The target is a VOC domain-containing protein from a Paracoccaceae bacterium: MIPNLAFKFSYTMVHLFHRKKGGIWFMMDSVHHGEPGLDQKMEKLKRNAIQLGEANLATLLVLPKNEISCSNIVIGQISGKLTPKRARQYLDQISNESTKDSSHDWFFEDGMVHFAVIPSETMEKAIEFSEKYGFKPSLTVGIPQSKKYDRVAIFKVHSSNNINVSELKRSPSEFEMEAVKLPKSASRDSQIIY
The binder is a nanobody, and this sequence was the first reference: QVQLQESGGGLVQAGGSLRLSCAASGRTDSIAVMGWFRQAPGKEREFVAAISILLGTKNYADSVKGRFTISRDNAKNTVYLQMNSLKPEDTAVYYCAAIVVGSDGSLEDYWGQGTQVTVSS

Predicted structure:
Amino acid sequence: MIPNLAFKFSYTMVHLFHRKKGGIWFMMDSVHHGEPGLDQKMEKLKRNAIQLGEANLATLLVLPKNEISCSNIVIGQISGKLTPKRARQYLDQISNESTKDSSHDWFFEDGMVHFAVIPSETMEKAIEFSEKYGFKPSLTVGIPQSKKYDRVAIFKVHSSNNINVSELKRSPSEFEMEAVKLPKSASRDSQIIY
Amino acid sequence: QVQLQESGGGLVQAGGSLRLSCAASGRTDSIAVMGWFRQAPGKEREFVAAISILLGTKNYADSVKGRFTISRDNAKNTVYLQMNSLKPEDTAVYYCAAIVVGSDGSLEDYWGQGTQVTVSS
Repeated sequence: MIPNLAFKFSYTMVHLFHRKKGGIWFMMDSVHHGEPGLDQKMEKLKRNAIQLGEANLATLLVLPKNEISCSNIVIGQISGKLTPKRARQYLDQISNESTKDSSHDWFFEDGMVHFAVIPSETMEKAIEFSEKYGFKPSLTVGIPQSKKYDRVAIFKVHSSNNINVSELKRSPSEFEMEAVKLPKSASRDSQIIY
Repeated sequence: QVQLQESGGGLVQAGGSLRLSCAASGRTDSIAVMGWFRQAPGKEREFVAAISILLGTKNYADSVKGRFTISRDNAKNTVYLQMNSLKPEDTAVYYCAAIVVGSDGSLEDYWGQGTQVTVSS
């Protein structure tokens, strides 16, 4: 079951979203890493989530699109199903280095293996942030901006949650999260490119 | 306030390597991004590389991808720029920079004084 709380991560910000079951995602708030009073703000957000009925604090983590690298490789038709071990071997063949410091998801279709790859550190830091403030990651995903990977990538199913990955609907439309527009002046004074 | 101190610049032959360091002090818990810019004589300052503190996300200018690597020491408020396969066109003053979240929530830019990197042919 996809949770009704989500953290959508960007370069420096985390956006907290909530939905009623089966409903549209609405932004509850957003935070900058390093903003003053962050601990107090996150505690308030946790209390608000509980008041909205999310007492278990199960949370979907959405990793940034910019962190996801997508690729595919033509292998032709195969007899039987492609195993995760064999898929990993194909990923290693198209990378310049071993992918031991990355997390991936994949699928096989029409003689091609499709990959979505993210640095493991990115996922680990998102989990660490969420757990620091008492939220319970249940599913960590990415939504690639690539025709090479046209579905939701699942990078981790957390063991405290009995999610059957093969039955999860992977349509990007189920993960559409609309951010509230920020005033233009709030971000324009920085000269450092994100 | 945040202070940034660069080190590691110098003279190197083309094809060589240098490692720049930038140590941050002061209100380091307010830093959201650290990175490197450079300015060659007669040119505008240009972005080189940055790392976000939240996720460790790394970004590079196209001109340095595959040759330069930014990293951060979690135990120290220090970022590094490993510069490999250096070319004469990498010659510049390299500035450490940080985006800091101010007490009013505004984003503030902080800069080091710069360190010279010279790549001879």

Both chains are numbered sequentially, so nanobody positions do not follow an antibody numbering scheme. The structures and every effect on binding described here came from a structure prediction model; none was measured in a laboratory.

The modelled site combined several pieces of the target: a strand and loop from F9 to V14, a second stretch from H32 to P36, the helix carrying E121 to F129, and the tail from S185 to Y194. In the nanobody, CDR2 covered the first strand and the helix. L54 sat against T12, M13, V14, H33 and F129 of the target, while L55 filled a pocket lined by F9, P64, T122, K125 and A126. S52, T57 and N59 made hydrogen bonds around target Y11 and E67. CDR3 lay over H32 to E35 and the tail. Each mutant below was compared with the reference, and replaced it only if it was predicted to bind better.

The first mutant carried A98V in CDR3, and the mutation was predicted to be harmless, with no real change in binding. A98 had only grazed target I192, and V98 made no steady contact. Nearby F37, A97 and I99 also lost their packing on I192. Those losses would suggest a penalty, but none was predicted, and the contacts do not explain why.

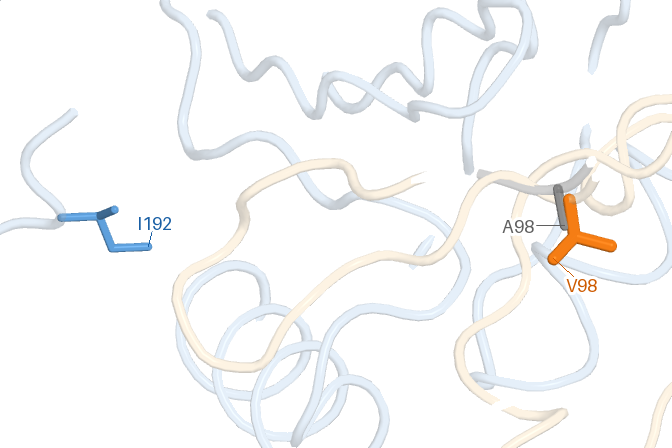
A98V, with the old side chain in gray, the new one in orange and target residue I192 in blue. Each close-up shows one of several predicted models, with close polar atoms joined by dashes; only those that persist from model to model count as bonds in the text.

G105D placed an acidic side chain in CDR3, and this mutant was expected to be a much weaker binder. G105 had made no steady contact with the target, and the model could not settle on a reliable placement for the mutant. The added charge and bulk may have been unwelcome in this loop, though no contact shows it.

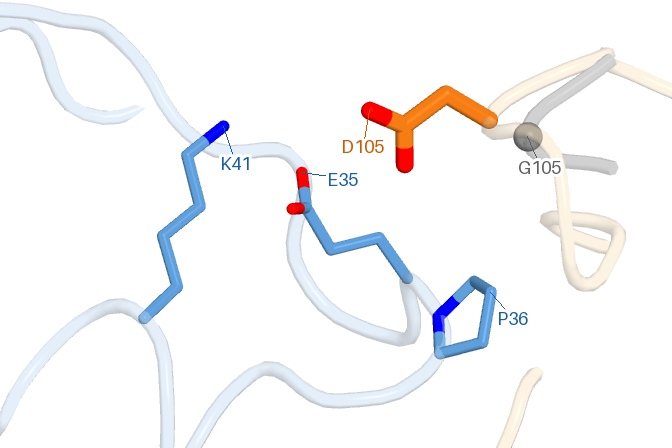
G105D laid onto the reference pose, with target residues E35, P36 and K41.

L55Y, in CDR2, was predicted to be severely harmful. L55 had packed on target F9, P64, T122, K125 and A126, a largely apolar pocket with the lysine at its edge. No dependable pose emerged for Y55. A plausible reason is that tyrosine, larger and more polar than leucine, did not suit the space.

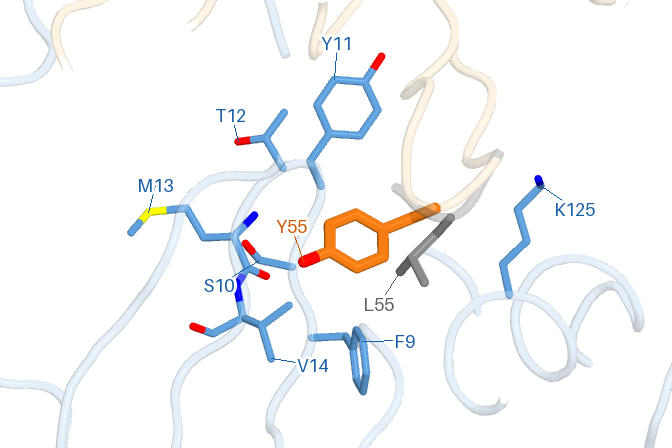
L55Y laid onto the reference pose, with target residues F9, S10, Y11, T12, M13, V14 and K125.

The S52R mutant, also altered in CDR2, was expected to bind far more weakly. S52 had packed on target Y11 and hydrogen-bonded to its backbone. With arginine there, the model gave no pose worth trusting. The much larger, charged side chain was probably hard to fit where a small serine had sat close to Y11.

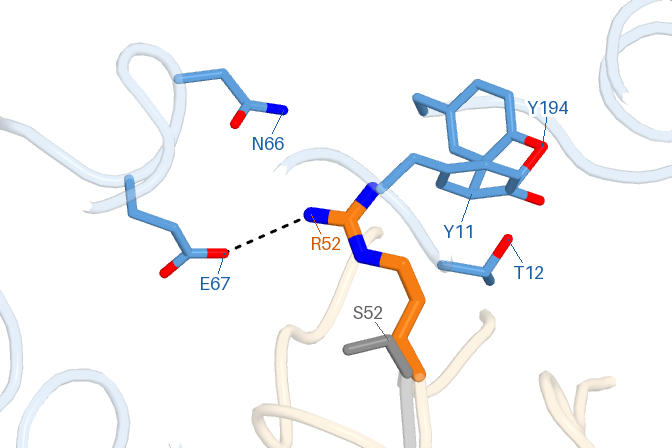
S52R, with target residues Y11, T12, N66, E67 and Y194.

V33T changed CDR1, and the prediction was again of a much weaker binder. V33 had packed on target Y11. Threonine is close to valine in size but carries a hydroxyl, so the loss of apolar character may have mattered here. With the mutant's placement left uncertain, that remains a guess.

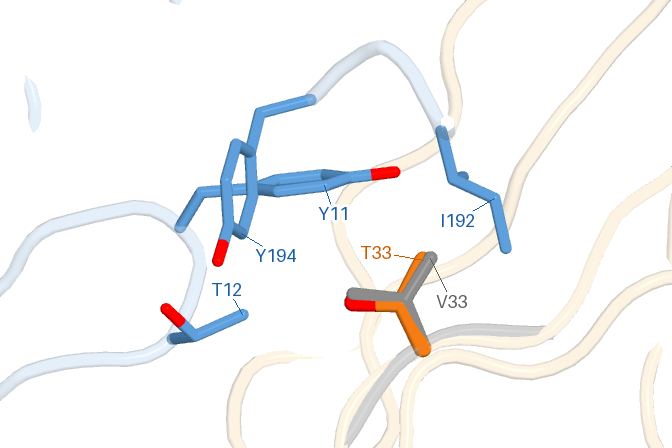
V33T laid onto the reference pose, with target residues Y11, T12, I192 and Y194.

L107R, in CDR3, was predicted to be harmless, leaving binding about level with the reference. L107 had packed on target H32 and S190, whereas R107 held no steady contact. Elsewhere S103 gained packing on E35, while F37 and A97 lost I192 and V101 lost G34. The leucine's contacts apparently counted for little in this background.

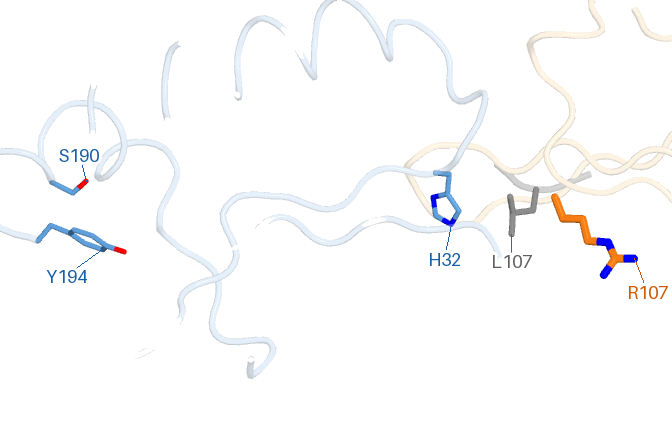
L107R, with target residues H32, S190 and Y194.

I53N exchanged an apolar CDR2 side chain for a polar one, and was predicted to be very harmful. I53 had packed on target H33, and the model found no convincing position for the mutant. Asparagine offers less apolar surface to lay against the histidine, which may be part of the cause.

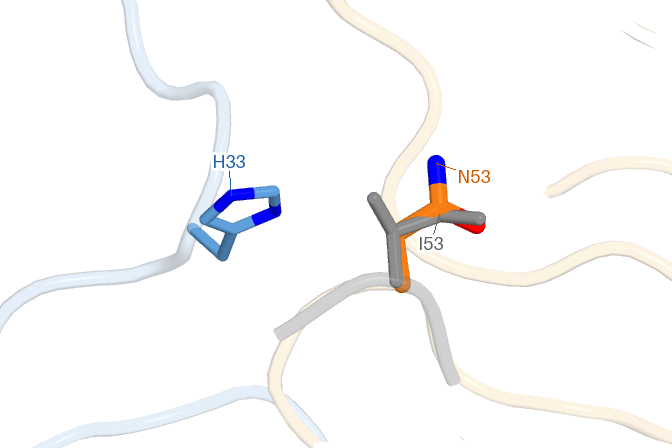
I53N, with target residue H33.

V101P, in CDR3, was expected to make a stronger binder, so this mutant became the reference. P101 kept the valine's packing on target H32, G34 and E35. S103 gained packing on P36, but A97 and I99 lost I192, and D109 lost its hydrogen bond to S190. On balance these contacts do not account for the gain. Proline's stiffer backbone might have helped, but nothing in the contacts confirms it.

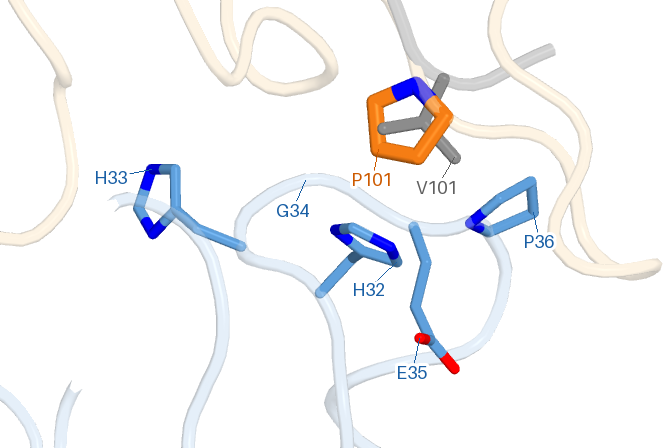
V101P, with target residues H32, H33, G34, E35 and P36.

Against that new reference, T57R in CDR2 was predicted to be strongly harmful. T57 had packed on target Y11 and E67 and hydrogen-bonded to E67. R57 kept the packing and formed a salt bridge with E67, so opposite charges did pair as one might hope. The bulk of arginine may have cost more than the charge pairing returned.

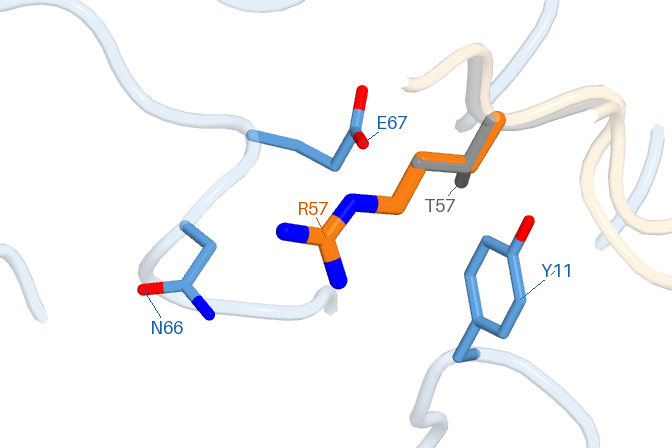
T57R, with target residues Y11, N66 and E67.

L55F returned to the CDR2 pocket with an aromatic side chain that lacks a hydroxyl, and was expected to be a far weaker binder. The leucine's packing on target F9, P64, T122, K125 and A126 was not replaced by any reliable arrangement. Since phenylalanine is apolar, its size and shape are the likelier problem.

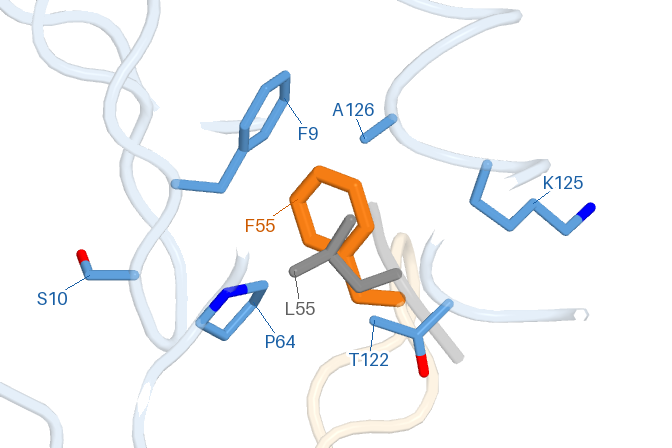
L55F, with target residues F9, S10, P64, T122, K125 and A126.

G56N, next door in CDR2, was predicted to make no real difference. G56 had only skimmed target E121 and K125, whereas N56 packed on E121 and hydrogen-bonded to it. At the same time, T57 lost its hydrogen bond to E67. One polar contact seems to have been traded for another.

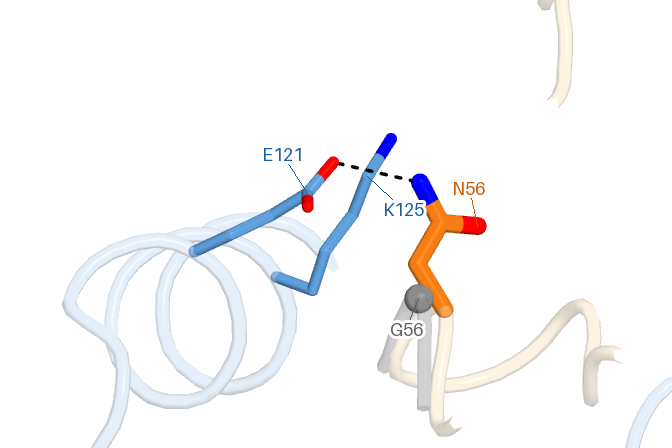
G56N, with target residues E121 and K125.

D109R reversed the charge at a CDR3 position, and was predicted to be helpful; the mutant became the reference. D109 had no steady contact left by this stage, while the side chain of R109 hydrogen-bonded to the backbone of target Y194. The backbone of G105 also gained a hydrogen bond to R188, and L107 packed on I192, although N59 lost its packing on Y11. The longer, polar arginine probably helped to hold the target's tail.

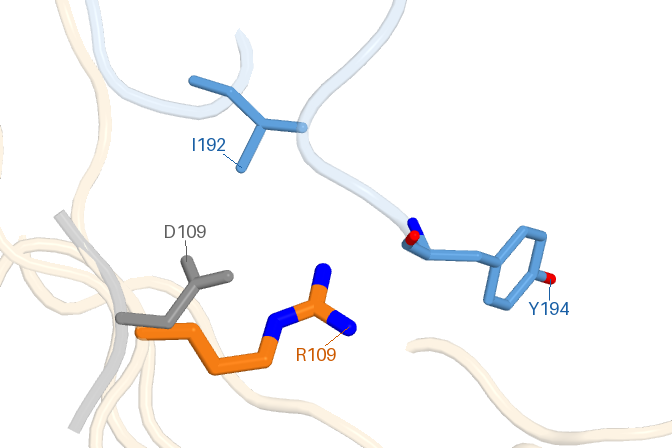
D109R, with target residues I192 and Y194.

T57Y, tried on this updated reference, was expected to be a weaker binder. Y57 packed on target Y11, N66 and E67, but the threonine's hydrogen bond to E67 was gone. L54 also lost F9, L55 lost K125, and the G105 backbone lost R188. The larger aromatic side chain may have disturbed its neighbors more than its added contact repaid.

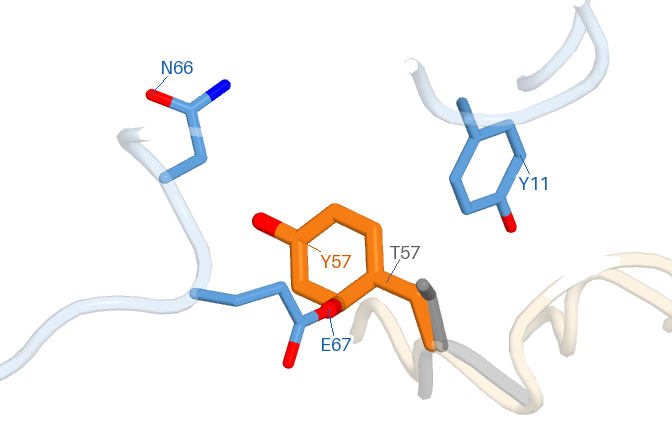
T57Y, with target residues Y11, N66 and E67.

L55Y was then repeated in the changed background, and was once more predicted to be severely harmful. L55 still packed on target F9, P64, T122, K125 and A126, and the tyrosine still had no trustworthy pose. The CDR3 mutations had not made the pocket any more welcoming to this larger, more polar side chain.

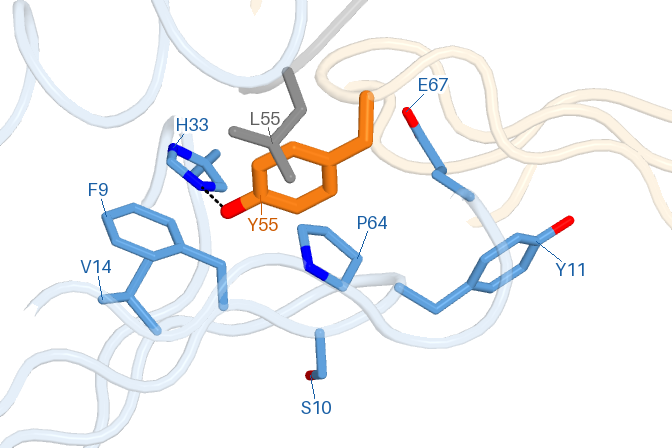
L55Y in the updated reference, with target residues F9, S10, Y11, V14, H33, P64 and E67.

L54A trimmed the neighboring CDR2 leucine, and the mutant was expected to bind far less well. L54 had packed on target F9, T12, M13, V14, H33 and F129, touching more target residues than any other side chain. Alanine is too small to cover that surface, which probably explains why no firm pose remained.

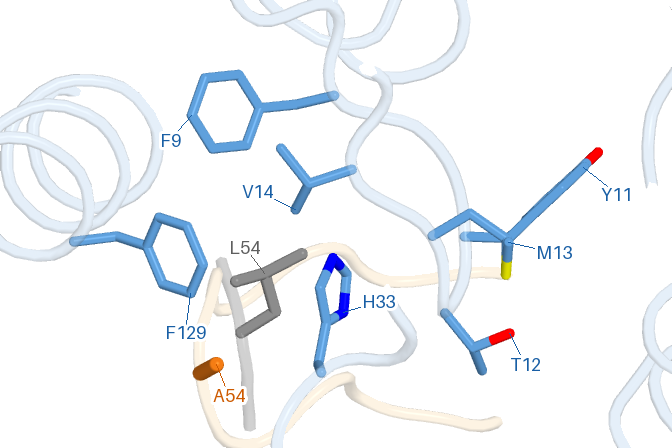
L54A, with target residues F9, Y11, T12, M13, V14, H33 and F129.

L107T, in CDR3, was predicted to be helpful, and its mutant took over as the reference. L107 had packed on target I192, while T107 only brushed S190. The G105 backbone also lost its hydrogen bond to R188. In exchange, framework F37 gained packing on I192, I193 and Y194. The smaller side chain may have let the target's tail settle against that phenylalanine.

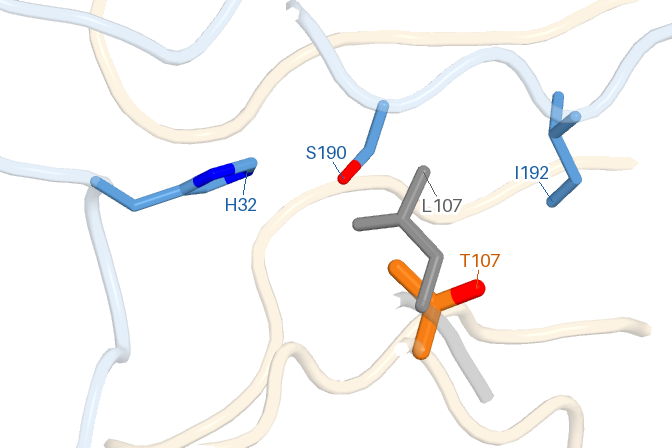
L107T, with target residues H32, S190 and I192.

S52T, a modest enlargement in CDR2, was nevertheless expected to give a much weaker binder. T52 kept the hydrogen bond to the backbone of target Y11 and the packing on Y11, and added T12. However, F37 lost I192, I193 and Y194. Even a slightly larger side chain here may have shifted the fit elsewhere.

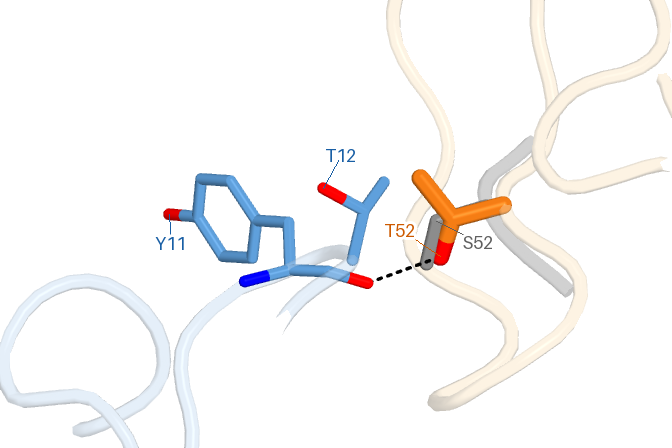
S52T, with target residues Y11 and T12.

S52I was likewise predicted to be very harmful. I52 packed on target Y11 and T12 but, being apolar, could not keep the serine's hydrogen bond to the Y11 backbone. L54 also lost M13, T57 lost its packing on Y11, and N59 lost its hydrogen bond to Y11. Both the added size and the lost polarity fit this result.

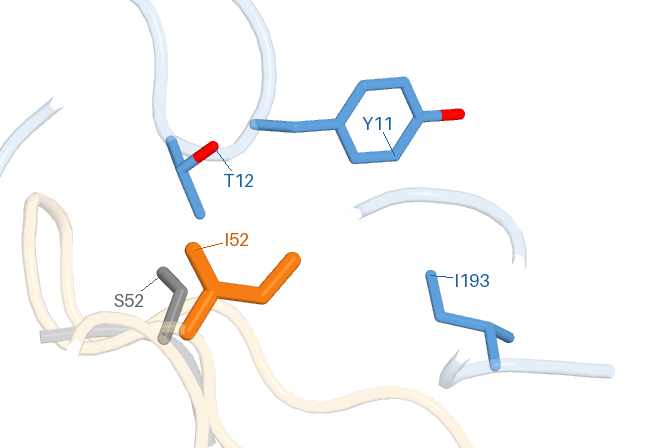
S52I, with target residues Y11, T12 and I193.

No further mutant was tried, so the best design was the reference carrying V101P/D109R/L107T: QVQLQESGGGLVQAGGSLRLSCAASGRTDSIAVMGWFRQAPGKEREFVAAISILLGTKNYADSVKGRFTISRDNAKNTVYLQMNSLKPEDTAVYYCAAIVPGSDGSTERYWGQGTQVTVSS

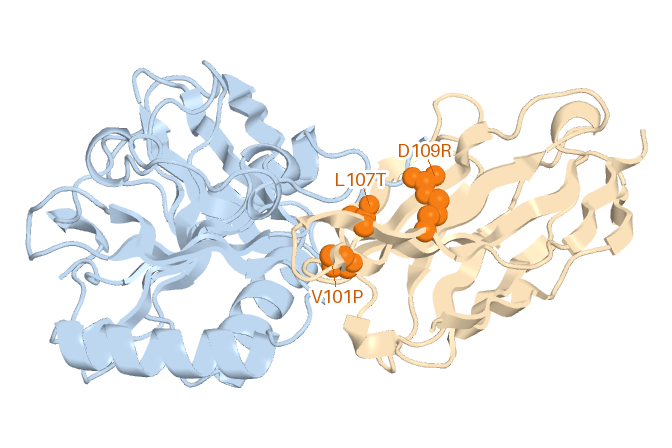
The whole complex, with the target in pale blue, the nanobody in pale orange and the side chains that differ from the starting design as orange spheres.

This design was predicted to be a much stronger binder than the starting one, with a confidently modelled interface, though whether it binds in reality is unknown.

For this target, the predictions favor a CDR2 that is left largely alone. Position 54 wants a large apolar side chain to cover target F9 to V14, H33 and F129; alanine fell far short. Position 55 wants leucine in its pocket, not tyrosine or phenylalanine. Position 53 favors an apolar residue against H33, and position 33 in CDR1 favors valine over threonine beside Y11. Position 52 wants a small serine that can hydrogen-bond to the Y11 backbone, since threonine, isoleucine and arginine were all predicted to be costly. Position 57 wants a compact threonine near E67, because neither a salt bridge nor an aromatic ring made up for the change.

CDR3 offered more room for improvement. The predictions favor proline at 101, arginine at 109 reaching the backbone of Y194, and threonine at 107, where arginine had been neutral in an earlier background. The threonine result came with better packing of F37 on the tail, but each gain was tested only on top of those before it, so its value alone is uncertain. Positions 98 and 56 tolerated the single change tried at each, while an acidic residue at 105 is best avoided. The broader lesson is that a new contact, even a salt bridge, is no guarantee of a better predicted binder if it disturbs a fit that already works.